Researcher: The target is a DUF7018 domain-containing protein from Bacillus.

Target sequence: MKRKILTVVLPITLALGVGCSKDVSETKKTDSIKVAEEKQDDGRLKNAHDYKEKVNDVAKEWVNQYQVISDVIAKDPSFATTENEFKTEIGNFKVVTQKMKEIKPPKKYDDLQKELSDAMLMYEDSLKEMVEGLDKGNPETVTQSSKHMDDALKKIKKTIQTIKELKDK

Starting minibinder: MEDEFKELIISYKFITLLMIASVNRFYRRIKDVSEEQQEQFAKLKDKFYEKAEESDGDDESFEEIIELRKELIKLLKEFKKENEQ

Folding the sequences together gives this model.
Amino acid sequence: MKRKILTVVLPITLALGVGCSKDVSETKKTDSIKVAEEKQDDGRLKNAHDYKEKVNDVAKEWVNQYQVISDVIAKDPSFATTENEFKTEIGNFKVVTQKMKEIKPPKKYDDLQKELSDAMLMYEDSLKEMVEGLDKGNPETVTQSSKHMDDALKKIKKTIQTIKELKDK
Amino acid sequence: MEDEFKELIISYKFITLLMIASVNRFYRRIKDVSEEQQEQFAKLKDKFYEKAEESDGDDESFEEIIELRKELIKLLKEFKKENEQ
């Protein structure tokens, strides 16, 4: 049988006044048990600052993975000797993209996070299309996927810019 | 701000690297490429690289890069036809 893990939290009460005065507290009740406020941890980031910081951290990983893949391409622009390394690093890129999609912002930013996740998925799909065009040697597929990647990148850029401008008031 | 532009420029250049890789793979399959053909390809490819390097990821530059790639593919198709005779 499952047991519920119950966090026993009592309502917080009572600040003591700052006393230069000798006044005795007229509270005859024991109030120390009212100290802790119940806290729920739904796994969400707490505020816009933390959300921005998390997005920026994952974005840096994303950019670093682009550099890794770009270096693989630069080693052999025709992929004659590096195709397996290229495909491995494309797989690593997908891991970083998943991290971006899994960010749990404050609830008021859920629509914005969905916009980011959808744009990242568009980019992943366009990258898959590009790799297929490269594998098959289809110049038209590479052109179409390049345009789709650019479209997705524009959506990512716009969404990240909006996130970076969020403020905690 | 600077980090935002750097992130986007790197991603854009990645797209252009993939585009030119497809051209280089096509070129490798062409047999008996003459010295004159090699020079023509190198010159047009240099224009592609220059434009990709200069670009800020704007729409106008991206369309110009796409057009240069199309010119490269057309050139390679001409090489293939010429060399099959």
């Amino acid at each position: 049988m499952k047991r519920k893990i119950l966090t026993v939290v009592l309502p917080i009460t009572l600040a003591l006044g700052v006393g230069c005065s000798k006044d005795v507290s007229e509270t005859k009740k024991t109030d120390s048990i009212k100290v802790a406020e119940e806290k729920q941890d739904d796994g969400r980031l707490k505020n816009a600052h933390d959300y921005k910081e998390k997005v920026n951290d994952v974005a840096k990983e994303w950019v670093n993975q682009y550099q890794v893949i770009s270096d693989v391409i630069a080693k052999d622009p025709s992929f004659a000797t590096t195709e397996n390394e290229f495909k491995t690093e494309i797989g690593n890129f997908k891991v970083v993209t998943q991290k971006m999609k899994e960010i749990k912002p404050p609830k008021k930013y859920d629509d914005l996070q969905k916009e980011l996740s959808d744009a990242m998925l568009m980019y992943e799909d366009s990258l898959k299309e590009m790799v297929e065009g490269l594998d098959k040697g289809n110049p038209e597929t590479v052109t179409q996927s390049s345009k789709h990647m650019d479209d997705a990148l524009k959506k990512i850029k716009k969404t990240i810019q909006t996130i970076k401008e969020l403020k905690d008031k | 701000m600077e980090d935002e532009f750097k992130e986007l420029i790197i991603s854009y250049k990645f797209i252009t690297l993939l585009m030119i890789a497809s051209v280089n793979r096509f070129y490798r399959r062409i047999k008996d490429v003459s010295e004159e053909q090699q020079e023509q390809f190198a010159k047009l490819k240099d224009k592609f690289y220059e434009k990709a390097e200069e670009s800020d990821g704007d729409d106008e530059s991206f369309e110009e890069i796409i057009e240069l790639r199309k010119e490269l593919i057309k050139l390679l198709k001409e090489f293939k036809k010429e060399n099959e005779q």

Modeller: All structures and binding changes here are computed from predicted interfaces, not measured.

Researcher: What happens with F14M and A21V together, in the binder's second helix?

Modeller: The mutant ranks higher and becomes the best design so far. Phe14 lies against the target's Tyr66, Ile69, Ile73, Leu127 and Met149. The slimmer Met14 keeps only Tyr66 and Ile69, adding a backbone hydrogen bond to Tyr66. Where Ala21 meets just the target's Phe79, Val21 also reaches Pro77 and Leu134. Valine may fill that hydrophobic patch better, but neither change can be credited separately.

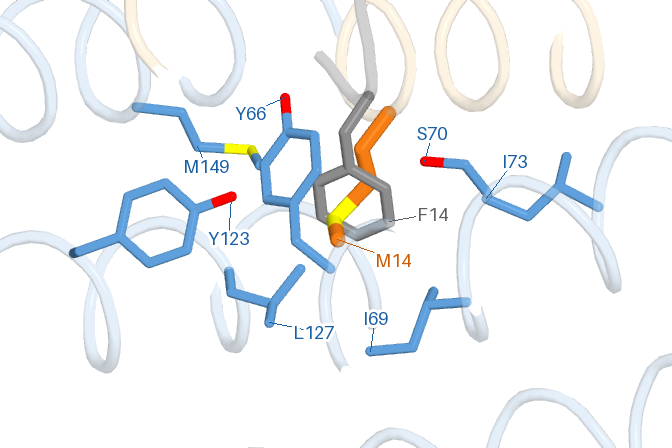
F14M near target Tyr66, Ile69 and Ile73, with the old side chain gray, the new one orange and target residues blue. Dashes in these pictures mark polar contacts in a single prediction; the text goes by what most predictions agree on, which may be fewer bonds.

Researcher: How does L8H do, in the first helix?

Modeller: It is predicted to be tolerated, with no real gain, so Leu8 stays. Leucine touches the target's Trp62 and Leu153, whereas the more polar histidine finds no lasting partner. Meanwhile, binder Ser11 picks up target Tyr66. Either that compensates, or the leucine contacts contribute little.

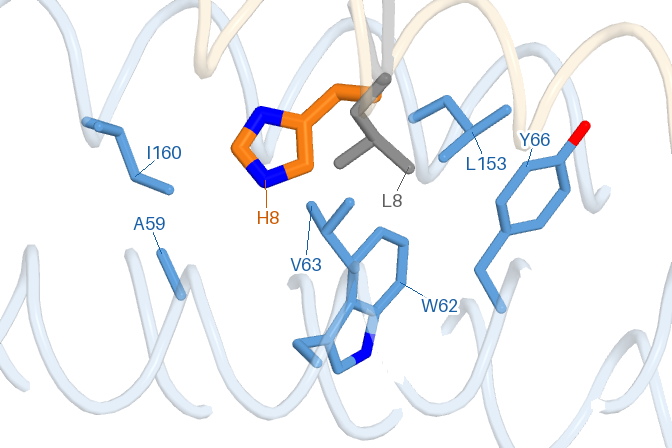
L8H with target Trp62, Val63, Tyr66 and Leu153.

Researcher: And I15M, in the second helix?

Modeller: The calculation disfavors it, and Ile15 is kept. Isoleucine rests on the target's Ser146, Met149 and Leu153, and methionine lets go of Ser146. The binder also shifts, separating its Asn24 from target Ser78 and its Arg28 from target Ala80. The branched, more rigid isoleucine may help seat the whole helix.

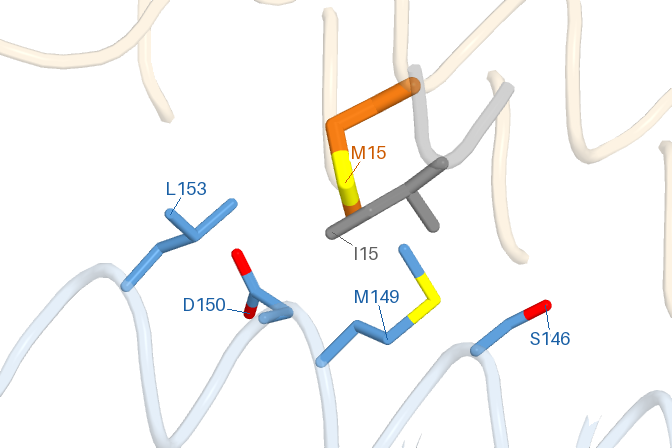
I15M beside target Ser146, Met149, Asp150 and Leu153.

Researcher: What about Y12R, in the loop between those helices?

Modeller: This change is predicted to improve binding and is carried forward. Tyr12 simply leans on the target's Asp150, while Arg12 forms a salt bridge with it. Giving that carboxylate a positive partner seems to outweigh the like charge of nearby target Lys154. An unfavorable approach between binder Asp59 and target Asp150 also disappears, which may help.

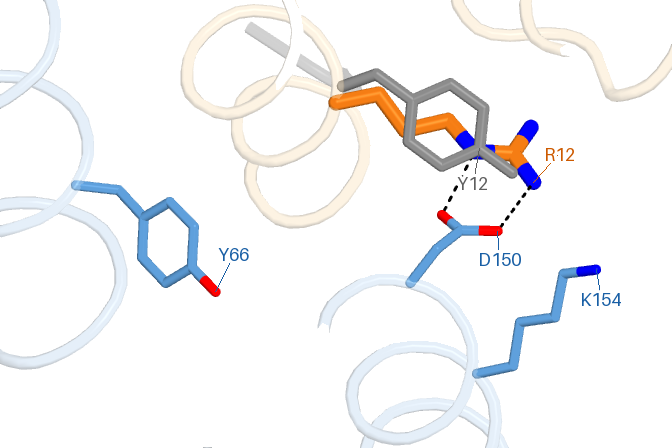
Y12R with target Tyr66, Asp150 and Lys154.

Researcher: Suppose E4M in the first helix is paired with I73L in the fourth?

Modeller: That mutant ranks lower than the best design so far, and both changes are dropped. Glu4 gives up a salt bridge with target Lys164 for a methionine contact with target Ile160. At binder position 73, either side chain touches target Pro139. The lost charge pair is a plausible cause, though the leucine's different shape could also matter.

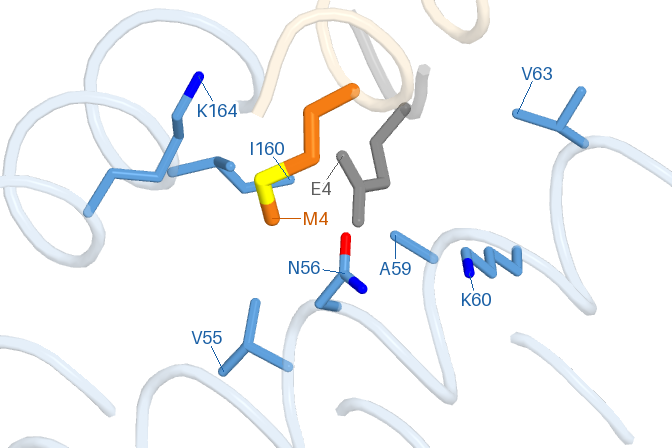
E4M near target Lys60, Ile160 and Lys164.

Researcher: What comes of S11W in the first helix with F62K in the fourth?

Modeller: The pair is predicted to be severely damaging and is discarded. Ser11 sits against the target's Tyr66 and Leu153, and tryptophan extends to Trp62, Val63 and Phe93 as well. Lys62 retains the phenylalanine's contact with target Asp150 and adds a salt bridge, but approaches the target's positive Lys154. The binder moves, perhaps to accommodate the bulky ring or to ease charge crowding. Extra contacts evidently need not mean a better fit.

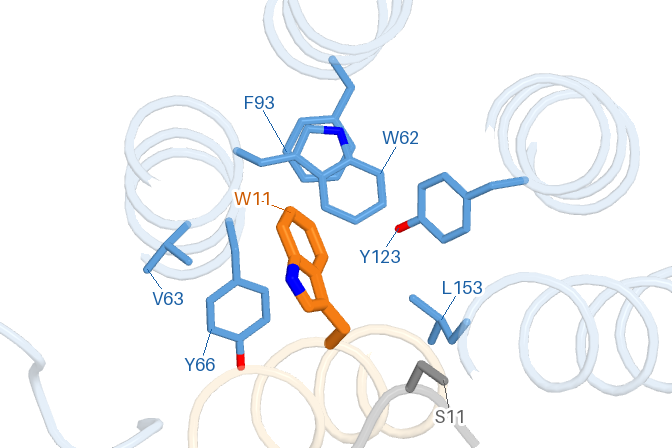
S11W among target Trp62, Val63, Tyr66, Phe93 and Leu153.

Researcher: How does L18V fare, in the second helix?

Modeller: It ranks lower, so Leu18 remains. Leucine nestles among the target's Ile73, Phe86 and Met130. The shorter valine trades Ile73 for Leu134, and the binder resettles, with its Leu17 leaving target Ser70 and Ala74. This hydrophobic pocket appears to suit leucine's longer reach.

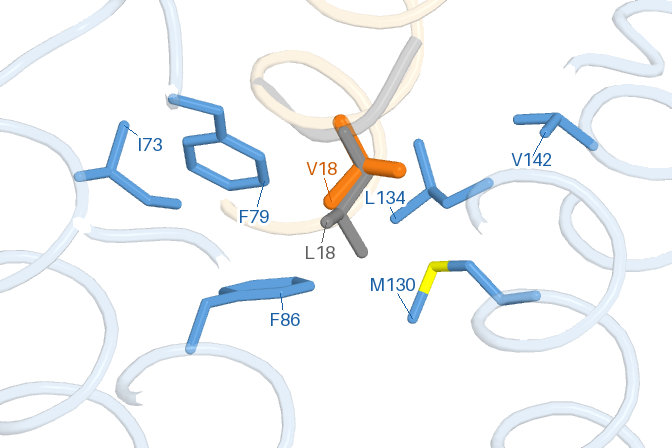
L18V with target Ile73, Phe86, Met130 and Leu134.

Researcher: What about S11V together with R28Q, farther along the second helix?

Modeller: They are disfavored by the calculation, and neither is kept. Val11 preserves the serine's contacts with target Tyr66 and Leu153 and adds Tyr123. Arg28 donates a hydrogen bond to the backbone of target Ser78, whereas Gln28 has no stable contact. The cost could come from losing that bond, from replacing the small polar serine, or both.

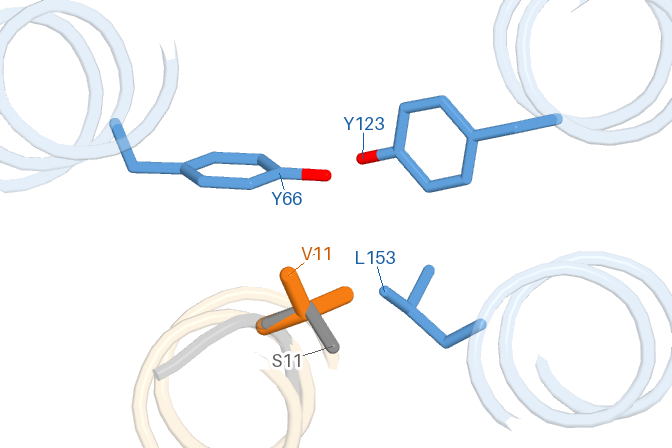
S11V near target Tyr66, Tyr123 and Leu153, with the old binder overlaid on the new pose.

Researcher: And R25L, also in the second helix?

Modeller: It is predicted to impair binding, so Arg25 stays. Arginine makes a salt bridge with the target's Glu83, while leucine lies against Phe79 and Leu134 instead. Those are reasonable hydrophobic partners, but they apparently do not repay the loss of the charge pair.

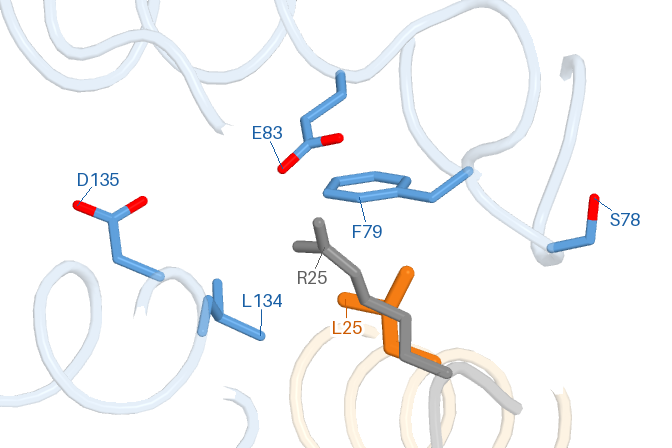
R25L beside target Phe79, Glu83 and Leu134.

Researcher: What do R69M and I73V do in the fourth helix?

Modeller: The ranking is essentially unchanged, and the best design so far stands. Arg69 hydrogen-bonds to the target's Thr143 and Pro139 backbone and touches Val142, while Met69 merely rests on Thr143. Val73 keeps the isoleucine's contact with target Pro139 and adds Glu140. As the binder shifts, new packing along its second helix may offset the lost hydrogen bonds.

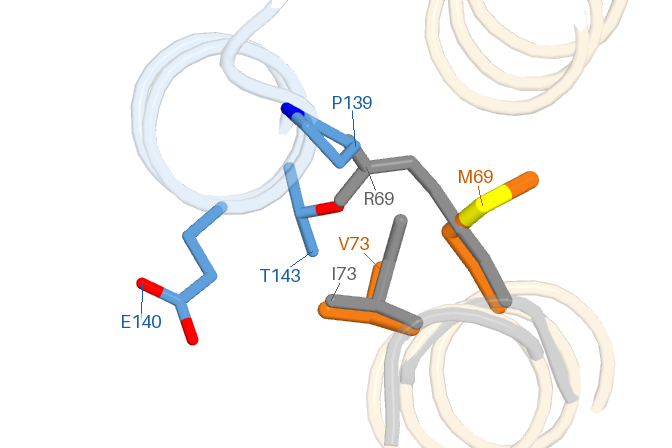
R69M and I73V near target Pro139, Glu140 and Thr143, with the old binder overlaid on the new pose.

Researcher: How does L18A compare?

Modeller: It ranks below the best design so far and is set aside. Of the leucine's target partners, alanine keeps Met130 and loses Ile73 and Phe86, picking up Leu134. The binder repositions, and its first helix rearranges its contacts. As with valine, the side chain is probably too short to span the pocket.

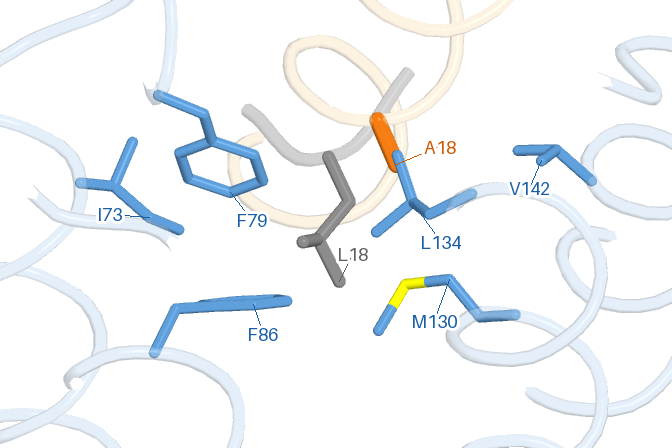
L18A with target Ile73, Phe86, Met130 and Leu134.

Researcher: What happens with K6Q, in the first helix?

Modeller: It is predicted to be advantageous and joins the best design so far. Lys6 has no persistent contact, but Gln6 lies against the target's Lys157 and hydrogen-bonds to Gln161. A neutral amide can presumably settle beside a positive residue that would repel lysine.

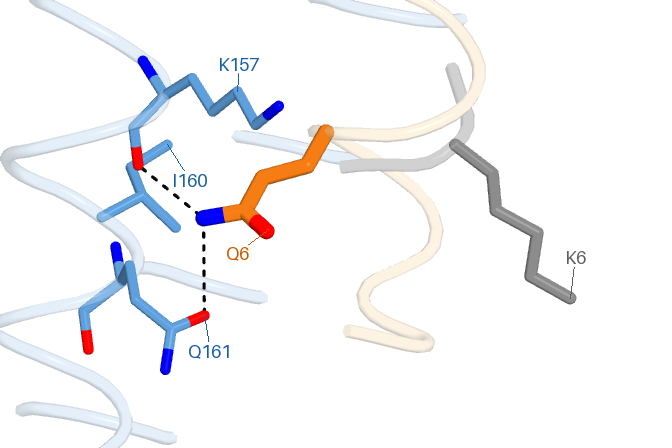
K6Q near target Lys157, Ile160 and Gln161, with the old binder overlaid on the new pose.

Researcher: And D3E with E4Q, where the opening loop meets the first helix?

Modeller: The calculation treats them as about neutral, and they are not adopted. Neither acid at position 3 engages the target steadily. Glu4 now only grazes target Lys60, and Gln4 similarly brushes target Asn56. With the earlier salt bridge to target Lys164 absent from this design, there seems little to lose.

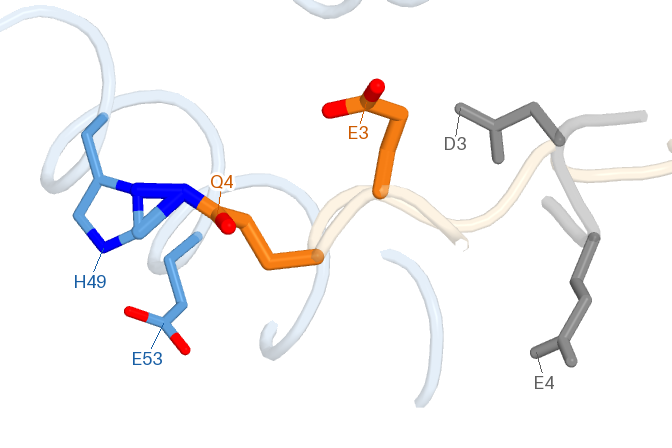
E4Q and D3E with target His49 and Glu53, the old binder overlaid on the new pose.

Researcher: What does S11A do on its own?

Modeller: The mutant ranks lower, so Ser11 is retained. In this design the serine has no consistent target contact, while alanine touches the target's Tyr66 and Leu153, and binder Ile10 also gains Tyr66. The contacts do not explain the result. Every replacement tried here removes the hydroxyl, so it might support the binder's local shape, but that is conjecture.

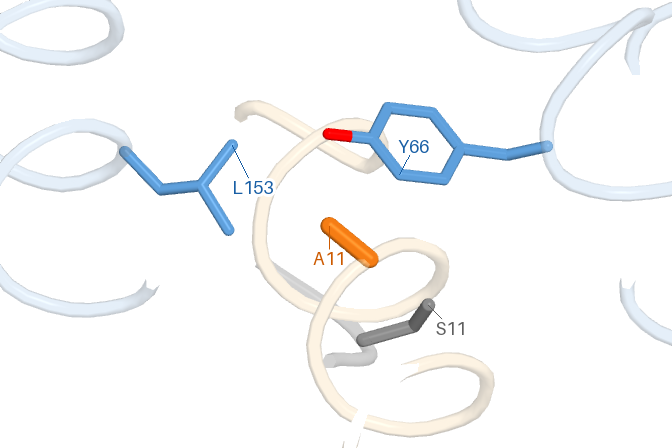
S11A near target Tyr66 and Leu153, with the old binder overlaid on the new pose.

Researcher: How about E7I, in the same helix?

Modeller: The calculation disfavors it, leaving Glu7 in place. The glutamate has no regular partner, and isoleucine reaches the target's Trp62 and Val63. Farther away, however, binder Asn24 loses its hydrogen bond to the backbone of target Pro77 and its contact with Ser78. Packing gained at one end of the interface may come at the other end's expense.

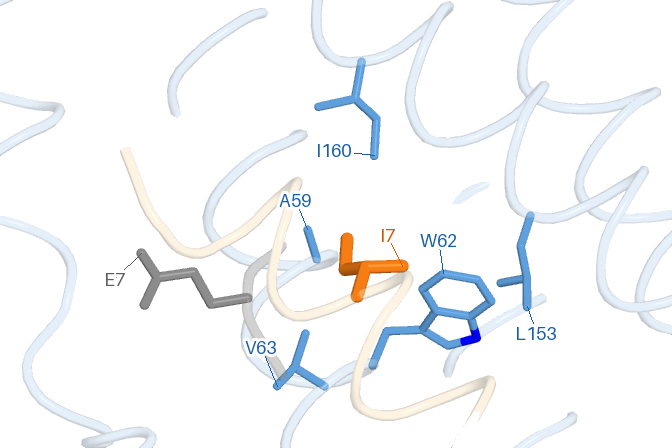
E7I near target Trp62, Val63 and Ile160, with the old binder overlaid on the new pose.

Researcher: What does L18V do now that the binder carries Gln6?

Modeller: It ranks far lower and is rejected. Valine again exchanges target Ile73 for Leu134 while keeping Phe86 and Met130. The binder shifts, its Val21 loses target Leu134, and its Asn24 loses the hydrogen bond to target Pro77. This reinforces the inference that leucine's length positions the second helix.

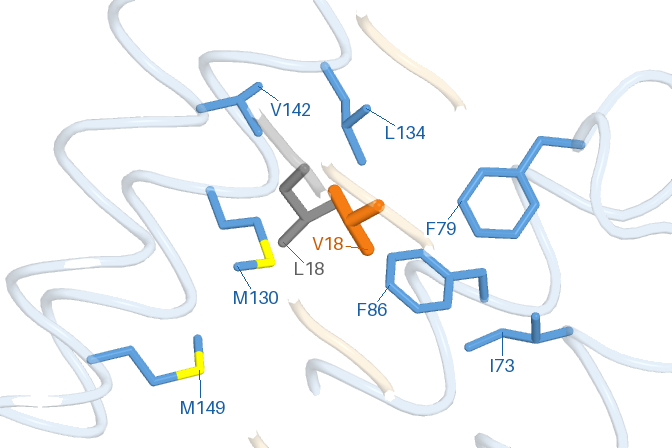
L18V among target Ile73, Phe86, Met130, Leu134 and Met149.

Researcher: Which design is best overall?

Modeller: The one carrying K6Q, Y12R, F14M and A21V. It ranks far higher than the start, and its interface is predicted with confidence.

Final sequence: MEDEFQELIISRKMITLLMIVSVNRFYRRIKDVSEEQQEQFAKLKDKFYEKAEESDGDDESFEEIIELRKELIKLLKEFKKENEQ

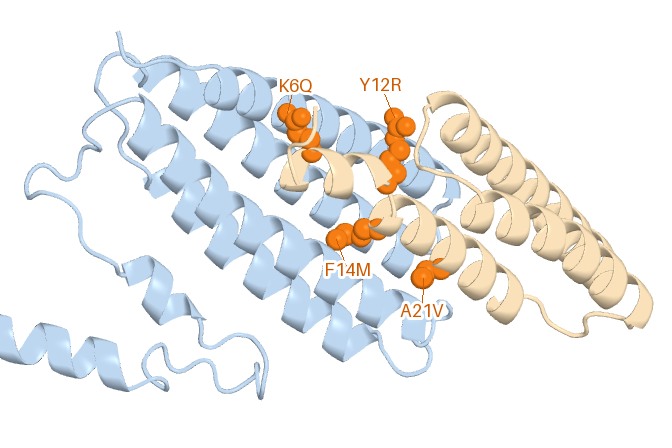
The final complex, with the target pale blue, the binder pale orange and side chains that differ from the start as orange spheres.

Researcher: So what does this target want from a binder?

Modeller: The predictions favor a closely fitted hydrophobic face on the second helix. Binder Leu18 spans target Ile73, Phe86 and Met130, and branched Ile15 lies on target Ser146 and Met149. Met14 and Val21, favored as a pair, extend that face toward target Tyr66 and Phe79.

Around it, they favor matched polar partners: Arg12 for target Asp150, Arg25 for target Glu83, and neutral Gln6 beside target Lys157 and Gln161. Hydrogen bonds from binder Asn24 and Arg28 to the target's Pro77 and Ser78 look worth preserving, though that evidence is indirect. Binder position 11 does best as serine, while position 8 and the pairs at 3 and 4 and at 69 and 73 allow some variation.

The calculation argues against shortening Leu18, putting methionine at 15, or exchanging the charged residues at 7 and 25 for hydrophobic ones. New hydrophobic contacts are a poor guide by themselves, especially when the binder shifts or gives up a polar interaction to make them.